A methionine lies exposed on a helix of the target, a RinA family phage transcriptional regulator, with nonpolar side chains toward one end of that helix and glutamates and glutamines toward the other. The starting binder, a nanobody, covers this flexible, greasy residue. All structures and outcomes here are computed, and no statement about binding has been tested by experiment.

Target sequence: MKEYWDQAQRLRRRIDRKIHEIRVLRQRAEGMNGSGINDMPRTVSPDRSKMEGTVFRIMALEQEIQETQREYDALLADMEARIKAVDDADCCDLLSKRYLEFKSWNMIAADFGYSVQHIYRLRDKAVQKLRADESS

Starting nanobody: QLQLVESGGGLVQAGGSMRLSCAASGSISDDTMGWHRQAPGKQRELVAAITGGGTGYDDSVKGRFTISRDNTKNTVYLQMNSLKVEDTAVYYCARVNSVGDRLLLYWGQGTQVTVSS

Computed backbone of the complex, before any changes:
């Protein structure tokens, strides 16, 4: 893995899914208060039990997001420190684009103005430098 | 910086009532506010939450506890009625605030509630 280097993207996706769920739940709660939105489903009727469950779920999701955000921030800081330790500017830039910005190898090639094959060789060089750092 | 201060805890007999208060150092009108509790040897659990869209409760306290807020005093309340021994815990106020695309969770210091039989 890569487990370490791929974890930031997994945490980011988890946060984004929960933020999206909160947005949906907040719109549902506002509609239950009679906001009078034309796009409101005509069959939606307020249910006091659903309203209470919705608000409770929002708070629970917000707490889960905050916990995951703390883990994500700590991971990004550690990843950034490891990348900065690599003694090669192009390798650092490639690693940052891949693992901190979540770009595809094709997007990185376009950013550098290189062929994809050249980017793969630079990736291999960057990986070797990361492994040498971890062995010390 | 942003602070939450709980008050109103203490000792009460089973069947009794108690009201907790949580004073915030800033505006809470746009925030999710909640009360959590942590019994000895247990994990902290969400008990009640309030937003601009309404309120919500854990099943163990529905019908007995009521969360409310006064935005002019930046204060959140938890009215606890028909208290049971199992409601004994440290009660914490929590605030969730949004800044950009980040959520910030703030906790108060906690206030002890003890329900005697």

Numbering is sequential along each chain and follows no antibody scheme. The methionine, target M59, meets binder T32 in CDR1, A49 in CDR2, V96 in CDR3 and L46 in the framework. Binder L46 and D58 rest on target F56, while CDR3 reaches along the helix to target D73. Each design is made from and compared with the best so far, called the reference.

The first design carries L103V in CDR3, where leucine lies against target E62 and I65 and makes a backbone hydrogen bond to Q69. The mutation is expected to help, and it enters the reference. Valine keeps all these contacts, so they do not explain the gain. Its shorter, β-branched side chain may fill the same spot with less freedom to lose.

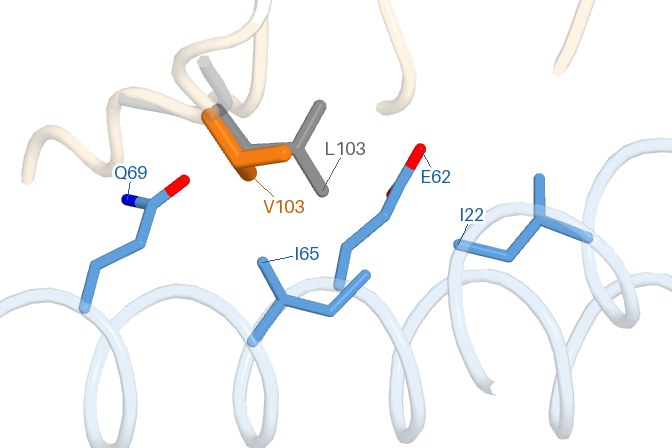
L103V beside target I22, E62, I65 and Q69, with the old side chain gray, the new one orange and target residues blue. Here and below, any dashes link polar atoms that lie close in one sampled model; the discussion ignores those that don't recur across predictions.

T51L replaces a CDR2 threonine that only grazes target V55. This too is expected to help, and it is carried forward. Leucine settles against target V55, I58 and R26, probably because a longer nonpolar side chain can reach a patch formed by these aliphatic residues and the arginine's hydrocarbon stem.

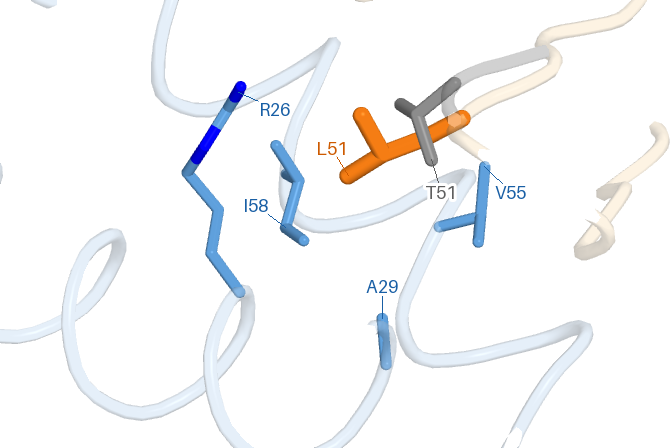
T51L with target R26, A29, V55 and I58.

In CDR3, R102S shortens an arginine that leans on target Q69 and forms a salt bridge with D73. The change is expected to hurt, so the reference keeps arginine. Serine scarcely reaches target Q69, the salt bridge disappears, and binder V103 loses its backbone hydrogen bond to that glutamine. Binder D101 gains a salt bridge with target R23, and binder L105 a contact with target Q63, but these apparently cannot replace the arginine's hold on the loop.

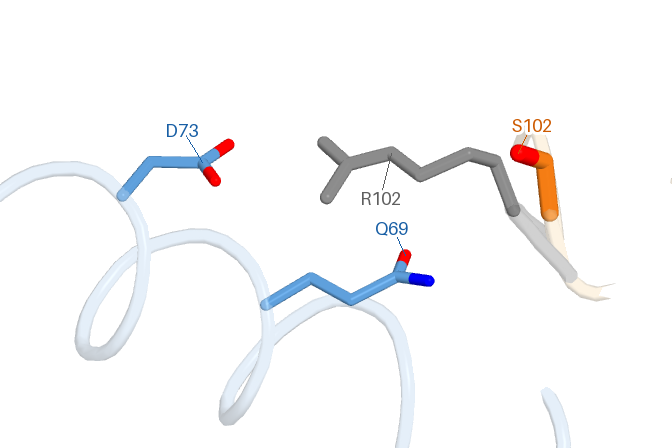
R102S with target Q69 and D73.

A49S adds a hydroxyl to the CDR2 alanine resting on target M59. Little difference is expected, and alanine stays. Serine retains that contact and hydrogen bonds to the backbone of target V55, while binder L105 meets target Q63. The new bond may only repay the cost of stripping water from the hydroxyl.

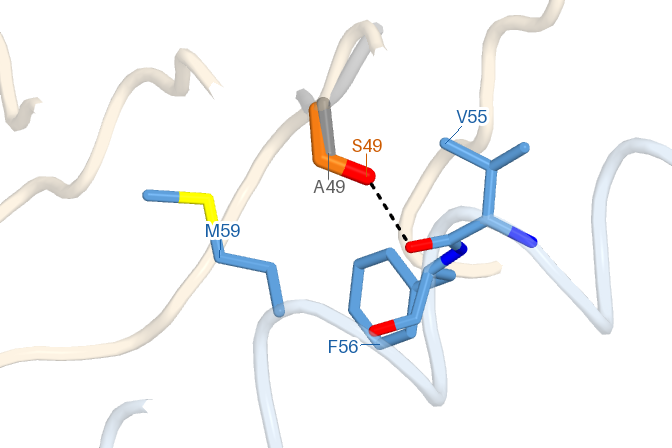
A49S with target V55, F56 and M59.

G56Y puts a ring on a CDR2 glycine that skims target E52, V55 and F56. It is expected neither to help nor to hurt, and is not kept. Tyrosine lies against those same residues, binder K62 and D101 form salt bridges with target E52 and R12 respectively, and binder V103 reaches target I19. However, binder L46 and D58 leave target F56, and binder H36 loses its hydrogen bond to target Q63. Gains and losses seem to cancel.

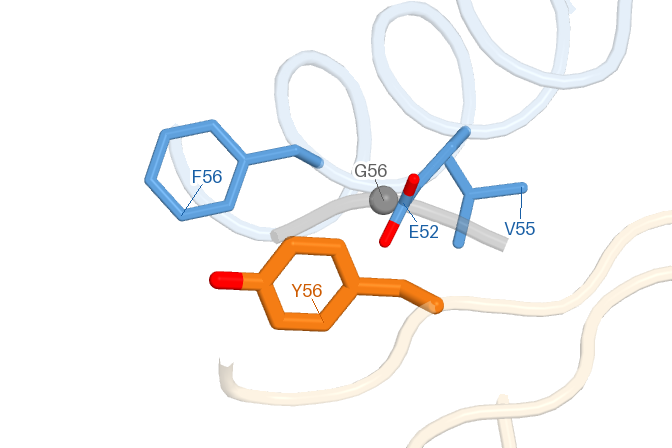
G56Y with target E52, V55 and F56.

Next door, Y57F removes the hydroxyl from a tyrosine in faint contact with target E52 and F56. The prediction is level with the reference, which stands. Phenylalanine brushes only target F56, suggesting that the hydroxyl contributes little.

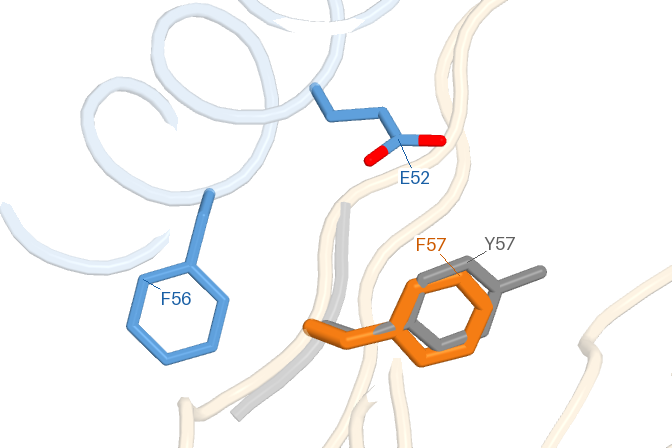
Y57F with target E52 and F56.

G56R returns to the glycine at the edge of target E52, V55 and F56. This mutation is expected to hurt badly and is discarded. No reliable pose emerges, so there are no contacts to explain why. Bulk alone is an unlikely cause, since tyrosine is tolerated. Perhaps a charged group suits the valine and phenylalanine surface less well than a ring does, even with a glutamate nearby.

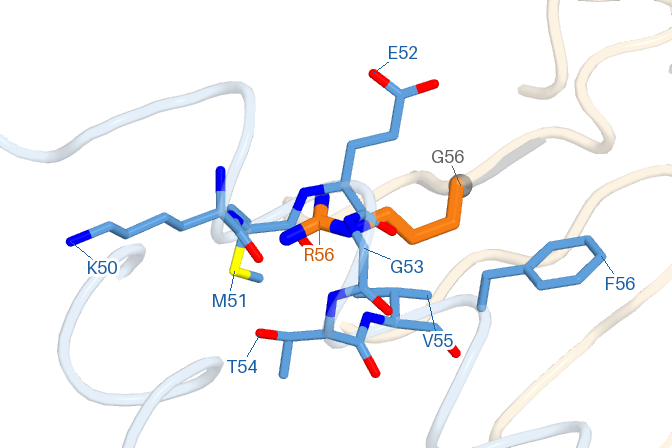
G56R laid onto the reference pose, with target residues K50 through F56.

G53S alters a CDR2 glycine that has no lasting contact with the target. No real effect is expected, and glycine remains. Serine finds no partner either, which probably accounts for the result.

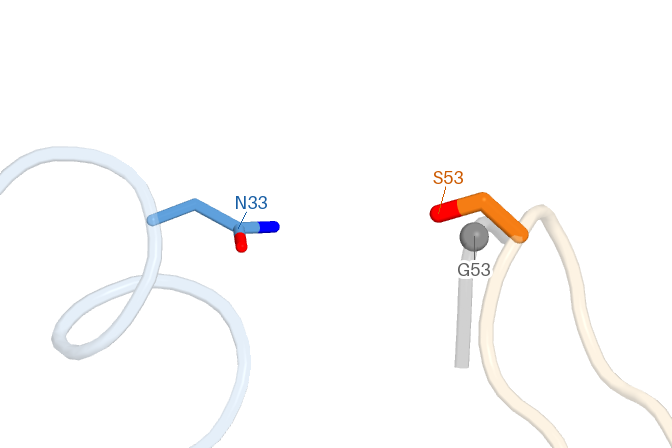
G53S with target N33.

In CDR1, M33R exchanges a methionine that lightly touches target M59. The design is expected to perform much like the reference and does not replace it. Arginine's contact is just as faint. Elsewhere binder D101 pairs with target R12 and binder L105 meets target Q63, without evident benefit.

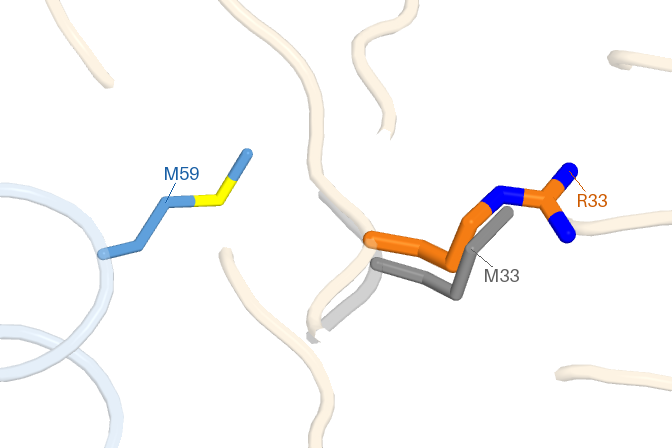
M33R with target M59.

G34I places a branched side chain on the adjacent glycine, also in marginal contact with target M59. Isoleucine here is expected to hurt severely, and the reference is retained. The complex can no longer be modelled with confidence. One plausible reading is that glycine leaves room for the target's methionine and isoleucine crowds it.

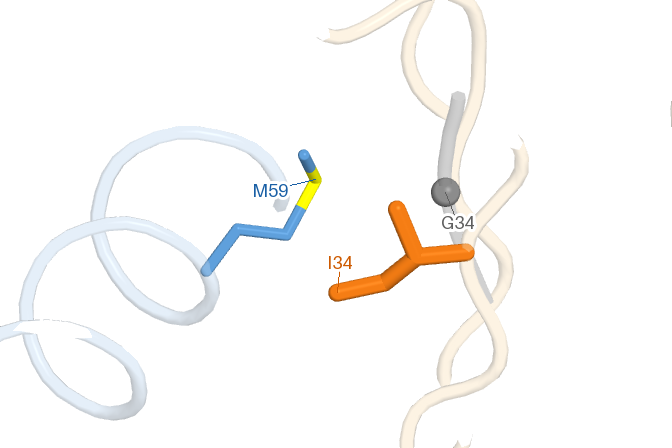
G34I with target M59.

Y57A strips the whole ring from the CDR2 tyrosine bordering target E52 and F56. The expected effect is neutral, and tyrosine stays. Alanine still grazes target F56. Together with Y57F, this suggests that the interface depends little on this side chain.

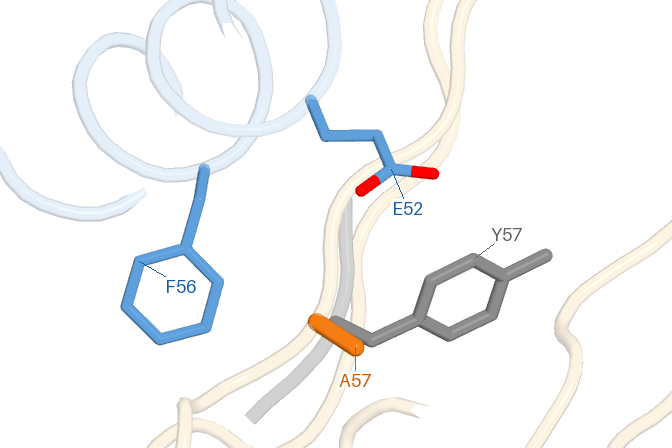
Y57A with target E52 and F56.

D31L swaps charge for hydrocarbon at a CDR1 position with no stable target partner. Neither gain nor loss is expected, so it is set aside. Leucine also stays clear of the target. Binder L105 adds a contact with target Q63 and a backbone hydrogen bond to Q66, apparently too little to matter.

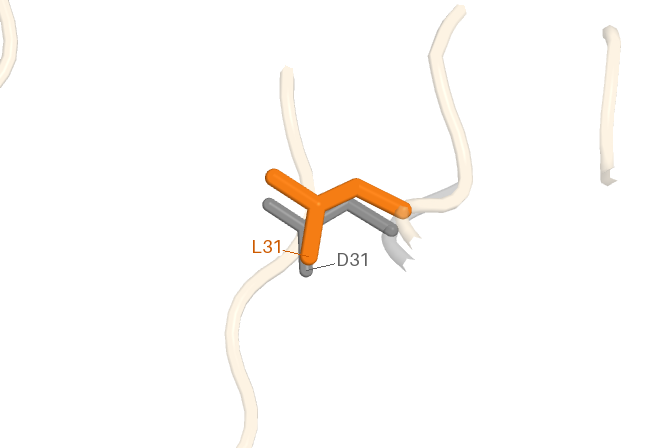
D31L, with no target residue near enough to draw.

S98W enlarges a CDR3 serine that makes no consistent contact with the target. The mutation is expected to help, and this design becomes the reference. Tryptophan lies across target I19, I22, E62 and I65 and hydrogen bonds to E62. Binder V103 trades target E62 for Q66, and binder D101 gains a salt bridge with target R12. The indole probably suits this site because its broad face covers the isoleucines while its NH can satisfy the glutamate.

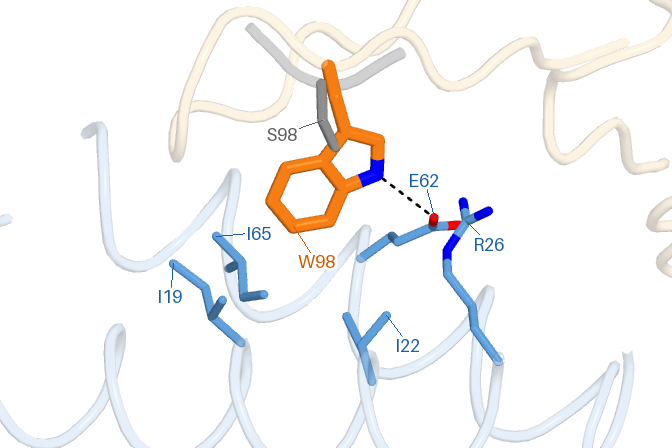
S98W with target I19, I22, R26, E62 and I65.

L104N puts a polar amide in place of a CDR3 leucine that does not engage the target. The prediction hardly moves, and leucine is kept. Asparagine is equally unengaged, so sitting between contact residues does not seem to make a position important.

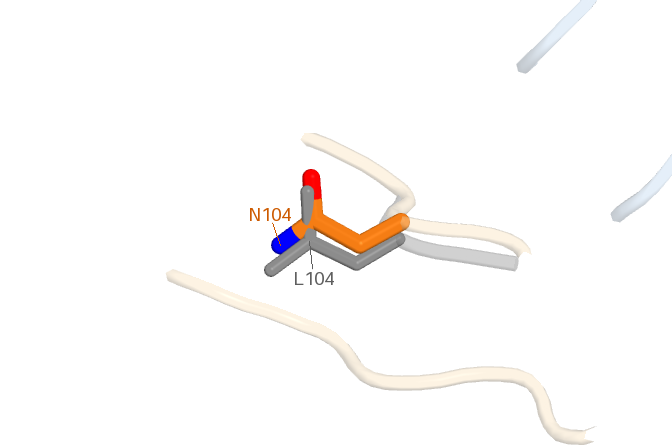
L104N, with no target residue close enough to show.

N97V makes the opposite kind of exchange, at a CDR3 asparagine likewise without a regular partner on the target. It is expected to make no difference and is left out. Valine gains no contact, so its hydrocarbon presumably has no target surface to cover.

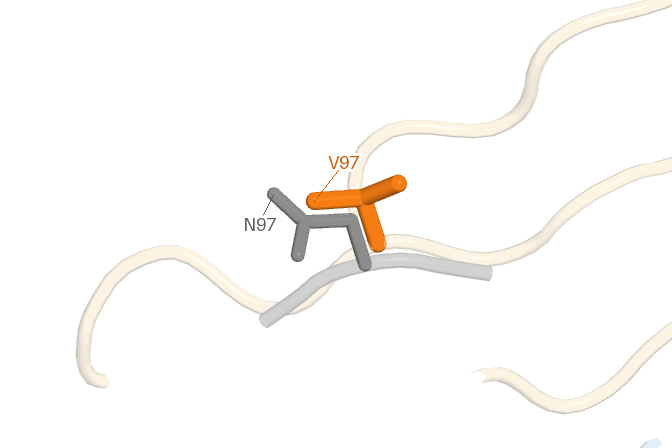
N97V, with no target residue within drawing range.

S29I changes a CDR1 serine lying off the interface. The design is predicted to match the reference, which stays. Isoleucine forms no lasting contact, and binder L51 slips off target R26, seemingly at little cost.

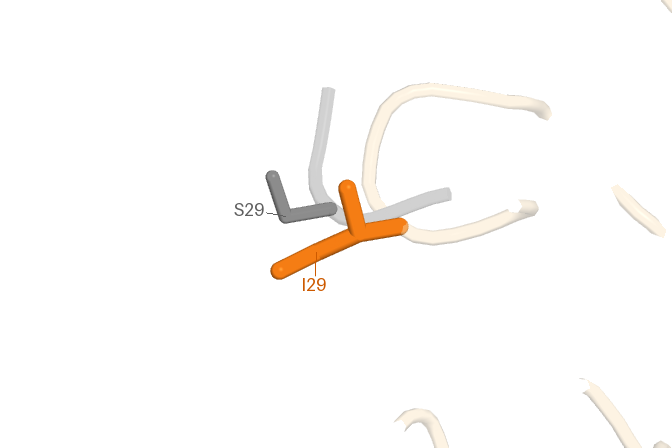
S29I, with no target residue close enough to appear.

I50L moves the branch point of a CDR2 side chain that just reaches target V55. This is expected neither to help nor to hurt, and isoleucine remains. Leucine keeps the same glancing contact, as its similar chemistry might suggest, and binder L51 again parts from target R26.

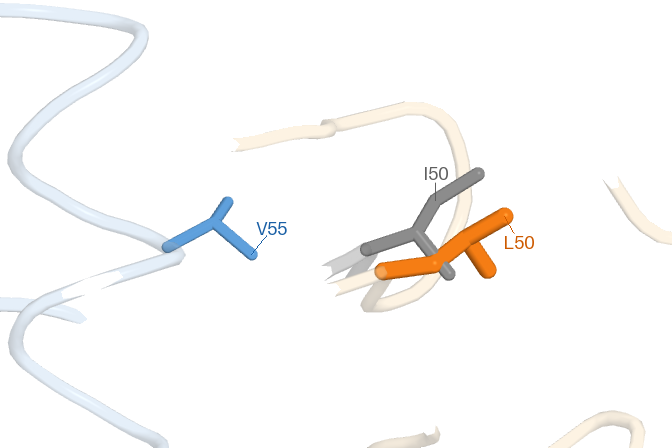
I50L with target V55.

G52H introduces an imidazole at a CDR2 glycine with no persistent target contact. The expected outcome is unchanged, as is the reference. Histidine picks up no partner, so there appears to be room here but little for it to hold.

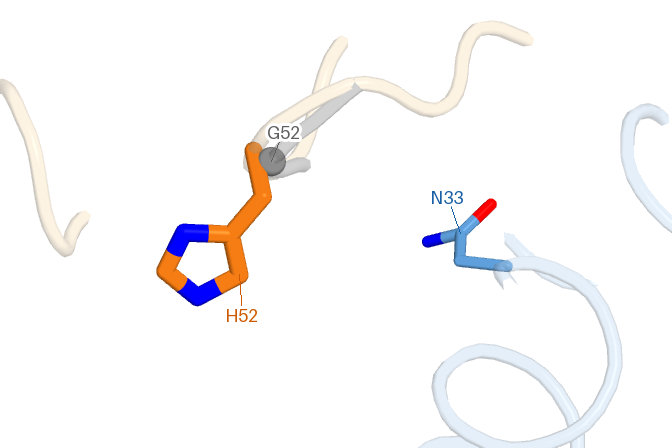
G52H with target N33.

The best design overall combines L103V, T51L and S98W. It is predicted to be far better than the start, although its modelled interface carries only moderate confidence.

Final nanobody: QLQLVESGGGLVQAGGSMRLSCAASGSISDDTMGWHRQAPGKQRELVAAILGGGTGYDDSVKGRFTISRDNTKNTVYLQMNSLKVEDTAVYYCARVNWVGDRVLLYWGQGTQVTVSS

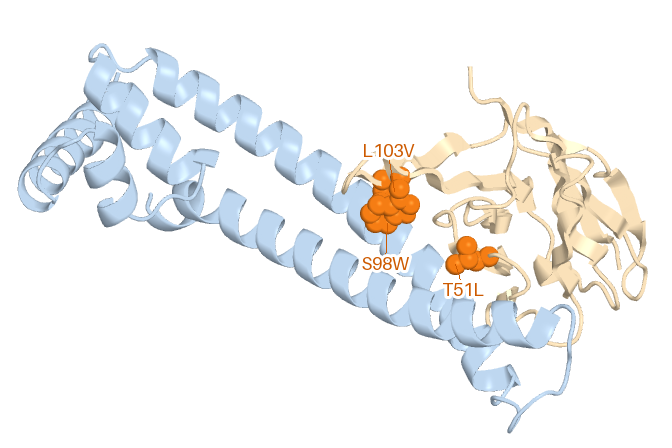
The whole final complex, with the target pale blue, the binder pale orange and the side chains from T51L, S98W and L103V as orange spheres.

Against this target, the predictions favor nonpolar side chains sized to the patches along its helices. These are leucine at binder position 51 for target R26 and I58, tryptophan at 98 for target I19, I22, I65 and E62, and compact valine at 103 beside target I65 and Q66. Binder T32, L46, A49 and D58 cover the surface around target F56 and M59, though of these only A49 is varied. Polar links complete the interface, with binder T32 bonded to target E62, binder H36 to target Q63, the backbone of binder V103 to target Q69, and binder D101 and R102 paired with target R12 and D73.

The predictions disfavor shortening binder R102 to serine, placing isoleucine at binder position 34 beside target M59, and placing arginine at binder position 56. They are largely indifferent to mutations whose side chains still fail to reach the target, and they favor added bulk where it covers nonpolar surface while leaving the contacts around target F56 and M59 largely in place.